The target is a DUF2019 domain-containing protein from Corallococcus.

Target sequence: MKADAWKKLSIEELMEKFQEASAKHGRLLDALKTRAANKEYDRVIAIEAELRGRGEKAQGGILSLLGDPEPGTRFWAATSALGFSSAEAERVLAELAKPPLSQVGLSAAVLLDAWRDGSYTPKWGQPVSPGNLDPG

Starting binder: NNDDDIEEKIKEARKAIERLEAFKREFQQAGKNGEIHPFFPHDPHSDKDGEKMLKRYLKRIEEYMDEVEKAKEEVKKKRQ

Predicted complex (target, then binder):
Amino acid sequence: MKADAWKKLSIEELMEKFQEASAKHGRLLDALKTRAANKEYDRVIAIEAELRGRGEKAQGGILSLLGDPEPGTRFWAATSALGFSSAEAERVLAELAKPPLSQVGLSAAVLLDAWRDGSYTPKWGQPVSPGNLDPG
Amino acid sequence: NNDDDIEEKIKEARKAIERLEAFKREFQQAGKNGEIHPFFPHDPHSDKDGEKMLKRYLKRIEEYMDEVEKAKEEVKKKRQ
Repeated sequence: MKADAWKKLSIEELMEKFQEASAKHGRLLDALKTRAANKEYDRVIAIEAELRGRGEKAQGGILSLLGDPEPGTRFWAATSALGFSSAEAERVLAELAKPPLSQVGLSAAVLLDAWRDGSYTPKWGQPVSPGNLDPG
Repeated sequence: NNDDDIEEKIKEARKAIERLEAFKREFQQAGKNGEIHPFFPHDPHSDKDGEKMLKRYLKRIEEYMDEVEKAKEEVKKKRQ
């Protein structure tokens, strides 16, 4: 789906698409189907960017996904929630990283390491300066 | 009983090590093929960030394998 098509969806519809793409991404990673997983990665990133553009009113939906049954969805919800609910997001990532380890769990452990040493900065909460805007 | 519980924990540790070894082989193969790609929420267009994250993955896999081996050995001591 093109980026402009995401703008036509409600927050609720975007949350459904985010859950679907993130869950599928996690399952494909655990199946070691890396090329297919990368396609779903691109979808998750695009949907997350649109949700982030909707502002704080989308945060509640992301927080509700921290309890989702799918490990991939919990992981991706936590990557965003590190920017506005870091304590809960860290708990979710730590739980995913517990044995028995999956690819999603290993990704969660590595993300936690990067968050804790400052090398990962969530896009939620990043300042948007006027000079960074596209002139078009 | 206690012996069956211990043996089941040893089996679980062995399966975890086998899974970690499979993850390691997948990441090493991706590196050899020049197919470093994001398994993480990072810029997919940065090859250096991809290499850095791949190294973090491999280091973390080795740490997990060490932890599982230590736990397995502790469980084996309880059989005595």

Every structure and every statement about binding here comes from computation, not from measurement.

Trial 1 introduces Phe23Leu and Arg60Ile into the starting binder, the current lead, and predicted affinity is conserved. In the binder's first helix, Leu23 keeps the phenylalanine's contact with target Gln103 but not those with Leu32 and Ser102. In its second helix, Ile60 gives up a salt bridge to target Asp113 while resting against Leu106, Ala109 and Val110. Binder Arg56 and Lys59 now pair with Asp113, which may compensate. The lead is unchanged.

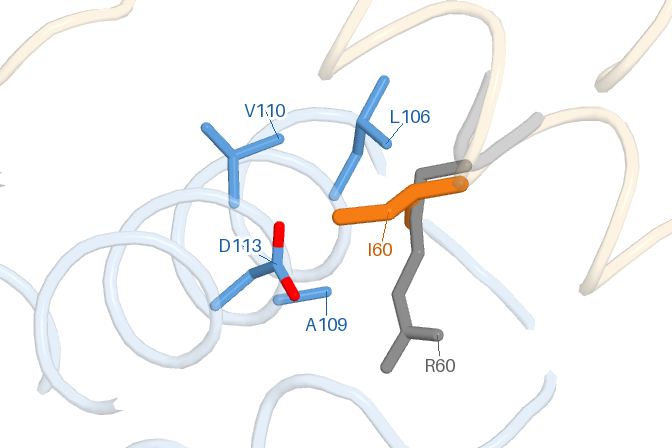
Arg60Ile beside target Leu106, Ala109, Val110 and Asp113, with the old side chain gray, the new one orange and target residues blue. Each close-up shows one of several predicted models, with close polar atoms joined by dashes; the text counts only contacts that most of the models share.

In trial 2, the Phe40Leu and Arg56Glu variant is predicted to bind worse, and both edits are dropped. In the lead, Phe40 in the binder's loop touches target Val110 and makes a backbone hydrogen bond to Tyr41. Binder Arg56 forms a salt bridge with target Asp117 and a hydrogen bond with Ser119. The variant cannot be placed reliably, but a glutamate facing Asp117 would plausibly be repelled.

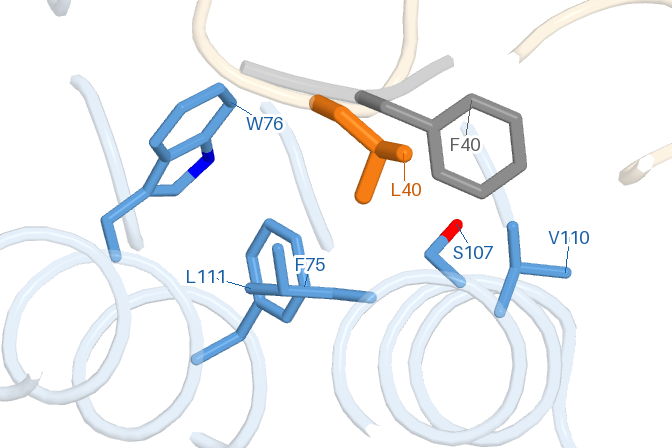
Phe40Leu with target Phe75, Trp76, Ser107, Val110 and Leu111.

For predicted binding, trial 3's Arg19Tyr, Pro38Met and Arg60Tyr are inconsequential. Binder Tyr19 trades a hydrogen bond to the target's Leu101 backbone for contact with Leu32, and Met38 lies against target Asn38 instead of Tyr41. Binder Tyr60 replaces the salt bridge to Asp113 with a hydrogen bond, again suggesting that position 60 can do without its charge. None is kept.

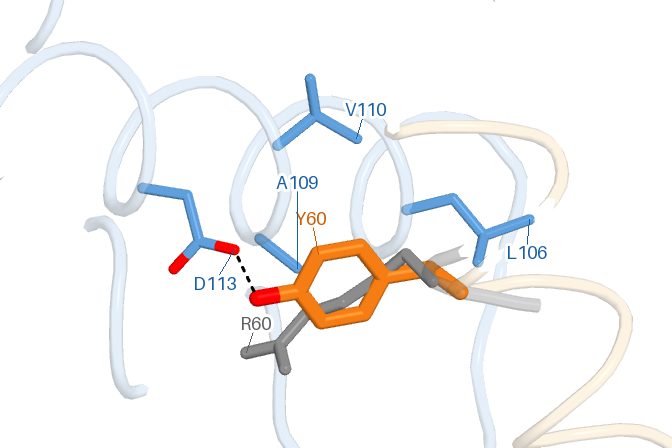
Arg60Tyr with target Leu106, Ala109, Val110 and Asp113.

As a result of Leu20Ser and Phe39Leu in trial 4, a great deal of predicted affinity is lost. In the lead, binder Leu20 only grazes target Leu101, while Phe39 sits against target Leu29. Both edits remove hydrophobic bulk, which could weaken the interface or the binder's own fold. With no dependable model of the complex, the cause stays open, and the lead stands.

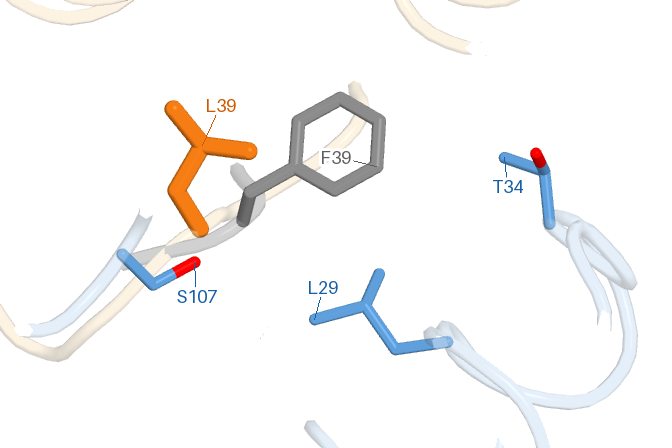
Phe39Leu with target Leu29, Thr34 and Ser107.

Trial 5 pairs Phe39Leu with Ile61Met, which, per the model, probably lowers affinity. Binder Leu39 still meets target Leu29, and Met61 still meets Leu106, so their partners do not explain the decline. The binder's first helix does lose contact with target Leu32, Ser102 and Gln103, but similar losses were tolerated earlier. Both edits are discarded.

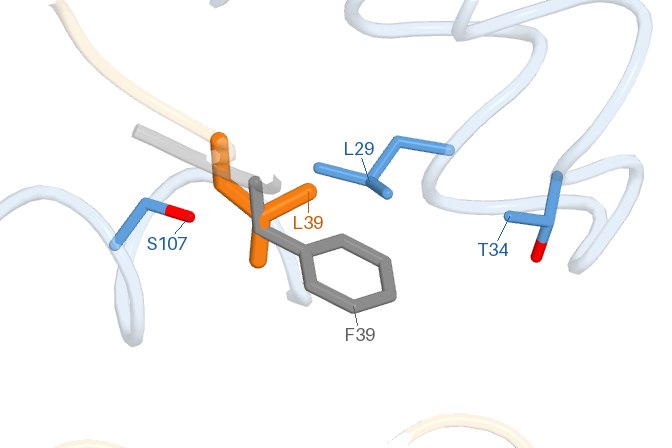
Phe39Leu near target Leu29, Thr34 and Ser107.

Introduced together in trial 6, Arg19Asp, Phe27Thr and Phe40Leu compromise predicted affinity. Binder Asp19 lacks the arginine's hydrogen bond to the target's Leu101 backbone, Thr27 falls away from Gln103, and Leu40 only brushes Tyr41 and Val110. A new salt bridge from binder Glu35 to target Arg35 apparently cannot offset this general thinning of the interface, so the lead remains.

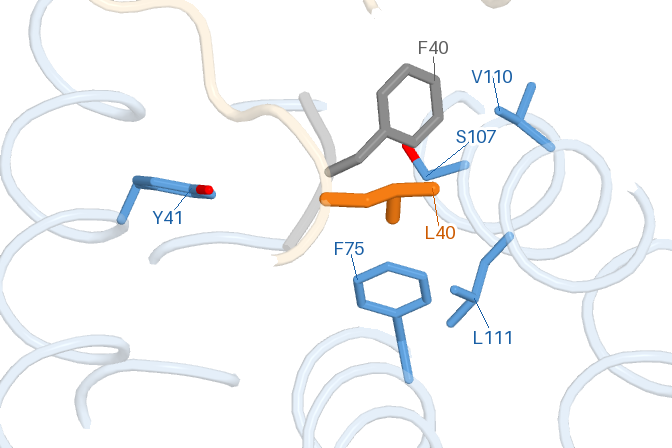
Phe40Leu with target Tyr41, Phe75, Ser107, Val110 and Leu111.

The Glu26Ser and Pro38Trp variant of trial 7 is expected to bind about as well as the current lead. The short binder Ser26 loses the glutamate's hydrogen bond to target Thr34 and most of its contact with Leu32. Binder Trp38 keeps target Tyr41, adds Asn38 and makes a backbone hydrogen bond to His25. The changes may cancel, or neither may matter much. Neither is adopted.

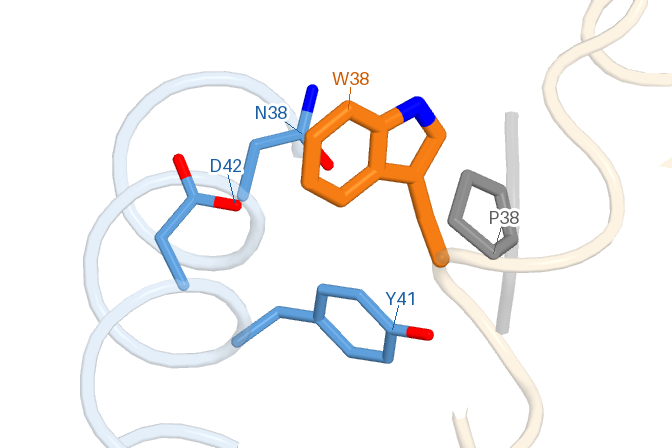
Pro38Trp with target Asn38, Tyr41 and Asp42.

In trial 8, Arg56Met and Arg60Ile are harmful to predicted binding. Both new side chains still lie along the target helix around Val110, but the salt bridges to Asp113 and Asp117 and the hydrogen bond to Ser119 are gone. Arg60Ile was tolerated in trial 1, where binder Arg56 helped cover Asp113. This acidic patch therefore seems to need a polar partner, which neither methionine nor isoleucine offers. The edits are dropped.

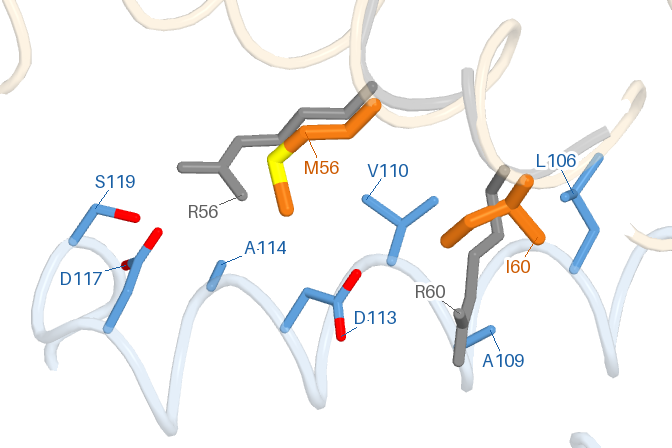
Arg56Met and Arg60Ile with target Leu106, Ala109, Val110, Asp113, Ala114, Asp117 and Ser119.

With Pro41Asp and His42Phe in trial 9, predicted affinity is lost. Binder Pro41 nestles in a largely hydrophobic pocket of target Phe75, Trp76, Thr79, Leu111 and Tyr120. The aspartate leaves that pocket, pairing with target Lys123 but also approaching the like-charged Glu48. Binder Phe42 adds a backbone hydrogen bond to target Tyr41. Vacating the pocket is the likelier cost, and the lead is retained.

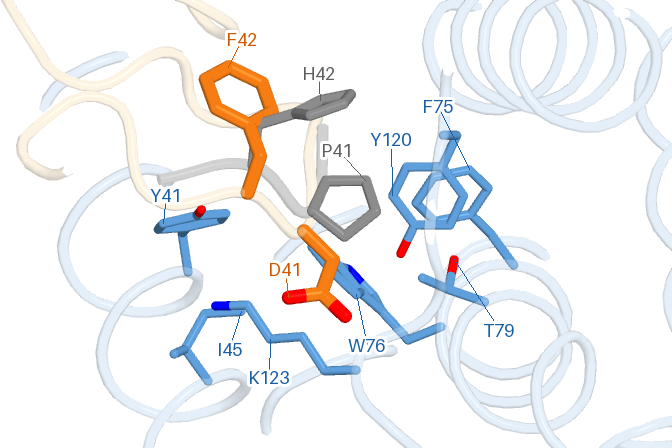
Pro41Asp and His42Phe with target Tyr41, Ile45, Phe75, Trp76, Thr79, Tyr120 and Lys123.

Per the model, trial 10's Phe27Ile, His37Lys and Lys77Arg probably boost affinity. Binder His37 hardly reached target Asn38, whereas the long, positive Lys37 runs along Asn38 and Tyr41 and forms a salt bridge with Asp42. Binder Ile27 gives up target Gln103 and just skims Leu106, and position 77 stays clear of the target. Lys37 is the most plausible contributor, though it is not tested alone. All three edits enter the current lead.

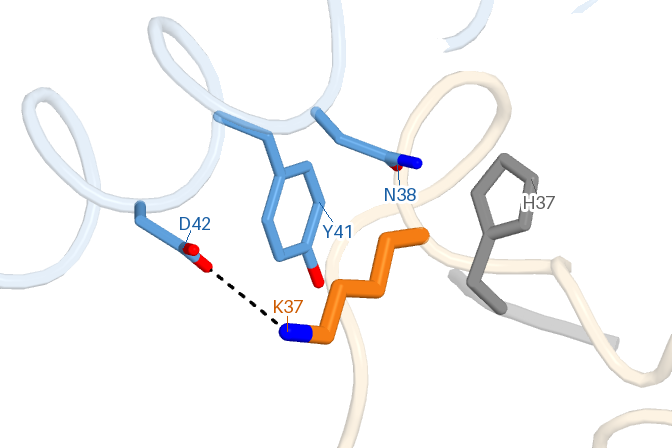
His37Lys with target Asn38, Tyr41 and Asp42, the old binder laid onto the new pose.

Introduced into this lead in trial 11, Lys37Glu and Pro41Ile severely compromise predicted affinity. No trustworthy pose emerges, so any explanation rests on the old contacts. Glutamate puts a negative charge where binder Lys37 paired with target Asp42. Isoleucine is hydrophobic, but may not reproduce the proline's compact ring and backbone bend beside target Phe75, Trp76 and Thr79. Both are rejected.

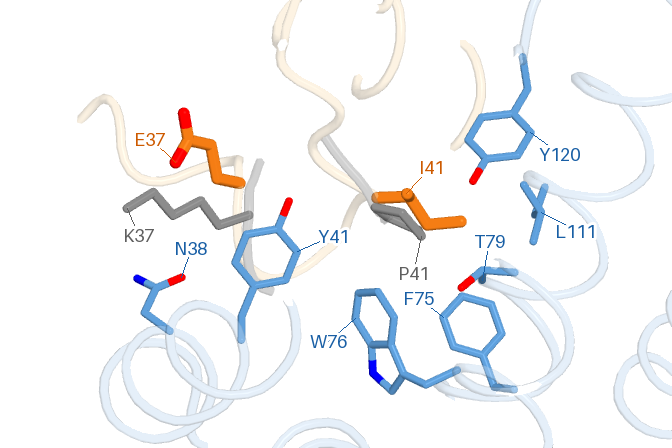
Pro41Ile and Lys37Glu with target Asn38, Tyr41, Phe75, Trp76, Thr79, Leu111 and Tyr120.

In trial 12, the Glu26Arg, Lys37Glu and Met53Asn variant is predicted to bind far worse. Binder Glu37 loses target Asp42 and Tyr41, and neighboring Pro38 lets go of His25 and Thr34. Binder Arg26 still hydrogen-bonds to Thr34 but leaves Leu32, while Asn53 retains little of the methionine's contact with target Ala114. Lys37Glu is common to both recent steep declines, which points toward charge repulsion without proving it. The lead stays.

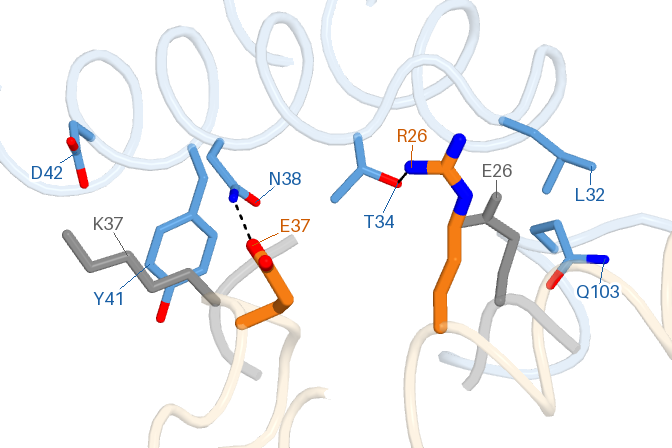
Glu26Arg and Lys37Glu with target Leu32, Thr34, Asn38, Tyr41, Asp42 and Gln103.

For predicted binding, Arg56Asn and Tyr57Arg in trial 13 are beneficial. Binder Arg57 preserves the tyrosine's contacts with target Leu106 and Val110 and its hydrogen bond to Ser107, and adds hydrogen bonds to the side chain and backbone of Gln103. Arginine's long stem and polar tip appear well suited to this mixed surface. Binder Asn56 gives up Asp117 and Ser119 but hydrogen-bonds to Asp113, so the acidic patch keeps a partner at this position. The two edits share the credit and join the current lead.

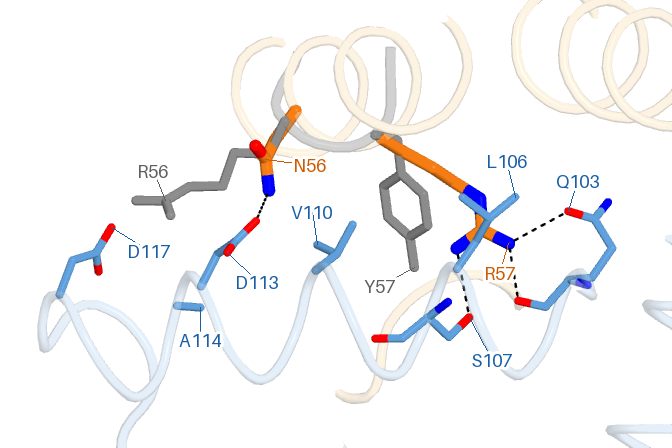
Tyr57Arg and Arg56Asn with target Gln103, Leu106, Ser107, Val110, Asp113, Ala114 and Asp117.

As a result of Phe23Pro and Phe39Arg in trial 14, predicted affinity is lost, and the binder shifts on the target. Binder Arg39 abandons target Leu29, Thr34 and Ser107 for Asn38, Tyr41 and Asp42. Lys37 loses its salt bridge to Asp42, so one ion pair merely replaces another. Binder Pro23 loses target Ser102 and Leu106, and proline may also distort the first helix. Neither edit is kept.

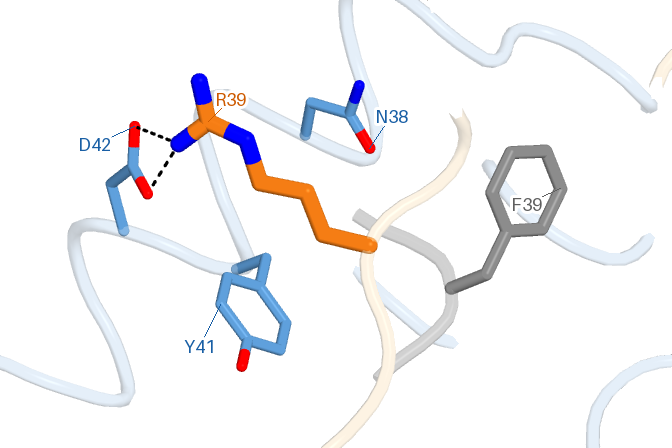
Phe39Arg with target Asn38, Tyr41 and Asp42, the old binder laid onto the new pose.

Per the model, Phe40Leu, Pro41Glu and Tyr64Arg in trial 15 probably lower affinity. Binder Leu40 loses target Val110. Glu41 stays beside target Phe75 and Leu111 but loses Trp76 and Thr79, and burying a charge there is likely costly. Binder Arg64 keeps the tyrosine's partners, target Pro99 and Leu101. Farther off, binder Asn56 loses its hydrogen bond to Asp113. The lead is unchanged.

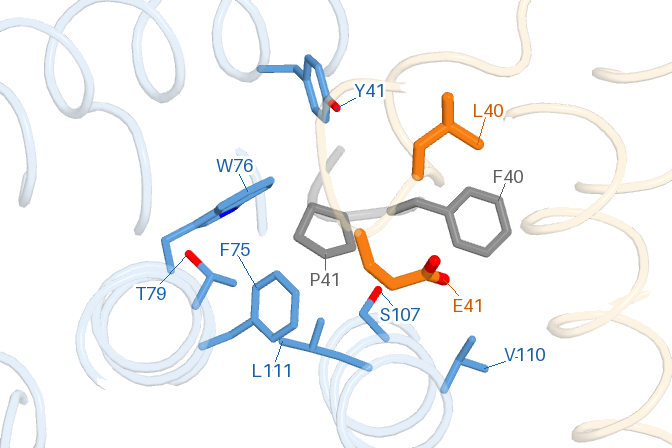
Pro41Glu and Phe40Leu with target Tyr41, Phe75, Trp76, Thr79, Ser107, Val110 and Leu111.

Introduced in trial 16, Pro38Ala and His42Tyr improve predicted affinity. Binder Ala38 keeps the proline's contacts and adds a backbone hydrogen bond to target Asn38, perhaps because the loop is less constrained. Where binder His42 touched only target Tyr120, the larger Tyr42 also covers Leu111 and Ala114 and makes a backbone hydrogen bond to target Tyr41. An aromatic ring here accompanied a decline in trial 9, but that variant also lacked Pro41. Both edits are carried forward.

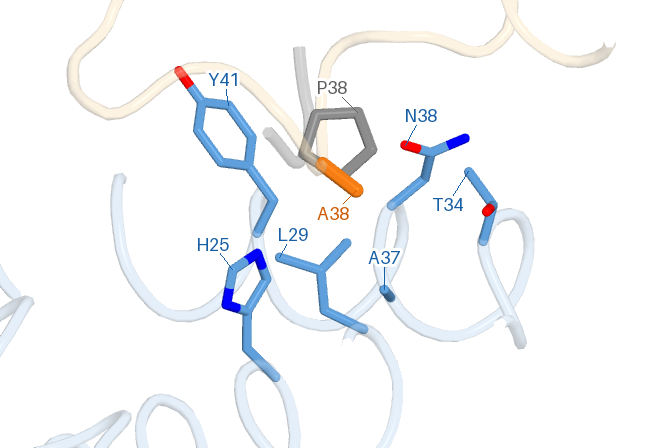
Pro38Ala with target His25, Leu29, Thr34, Ala37, Asn38 and Tyr41.

In trial 17, the Phe23Met, Leu54Val and Ile61Ala variant is expected to bind worse. Binder Met23 loses target Leu32, and the small Ala61 scarcely reaches Leu106. Position 54 makes no lasting target contact in either form. Binder Arg19 also loses its hydrogen bond to the target's Leu101 backbone, and Tyr42 loses Ala114. Looser hydrophobic packing is a reasonable explanation, and the edits are discarded.

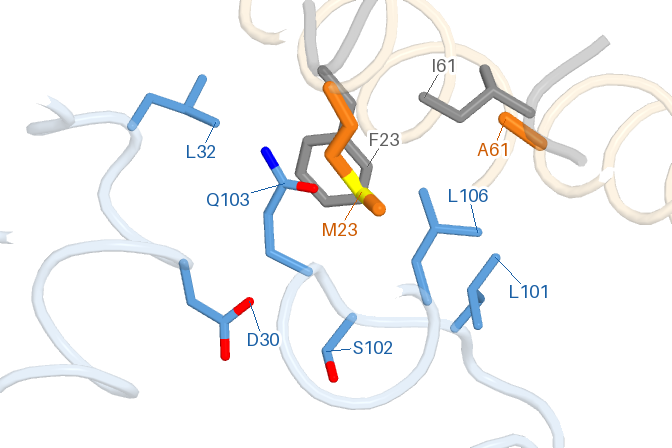
Phe23Met and Ile61Ala with target Asp30, Leu32, Leu101, Ser102, Gln103 and Leu106.

The best design is the lead from trial 16, which carries Phe27Ile, His37Lys, Pro38Ala, His42Tyr, Arg56Asn, Tyr57Arg and Lys77Arg. It is predicted to bind far better than the starting binder, with a confidently modelled interface.

Final binder: NNDDDIEEKIKEARKAIERLEAFKREIQQAGKNGEIKAFFPYDPHSDKDGEKMLKNRLKRIEEYMDEVEKAKEEVKRKRQ

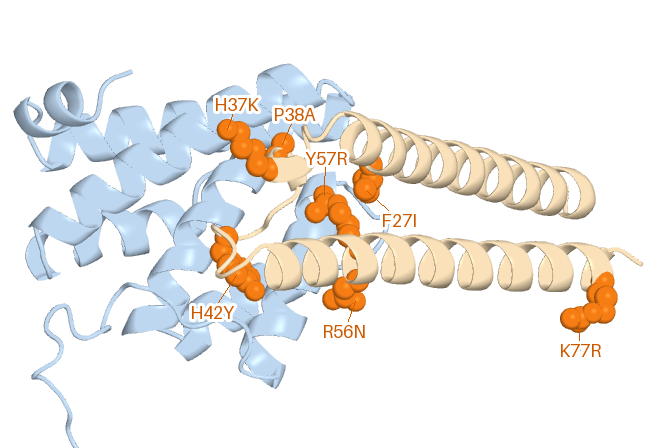
The whole final complex, with the target pale blue, the binder pale orange and the side chains that differ from the start as orange spheres.

Because every trial combines edits, the preferences of single positions are inferences. In the binder's loop, the predictions favor a positive side chain at 37 for target Asp42, phenylalanine at 39 against Leu29, and phenylalanine at 40 beside Tyr41. They also favor proline at 41 against target Phe75 and Leu111, and tyrosine at 42 across Leu111, Ala114 and Tyr120. Position 38 accepts several sizes, with alanine in the best design.

In the binder's second helix, they favor a hydrogen-bond donor at 56 facing the target's Asp113 and Asp117 patch, arginine at 57 reaching Gln103 and Ser107, and isoleucine at 61 against Leu106. Position 60 is more forgiving while 56 serves the acidic patch. In the first helix, Phe23 spans target Leu32, Ser102 and Gln103, although leucine is tolerated.

The predictions argue against acidic side chains at binder positions 37, 41 and 56, against making both 56 and 60 hydrophobic, and against replacing Phe39, Phe40, Pro41 or Ile61. A new salt bridge is not enough to improve predicted binding when it comes at the expense of hydrophobic contacts.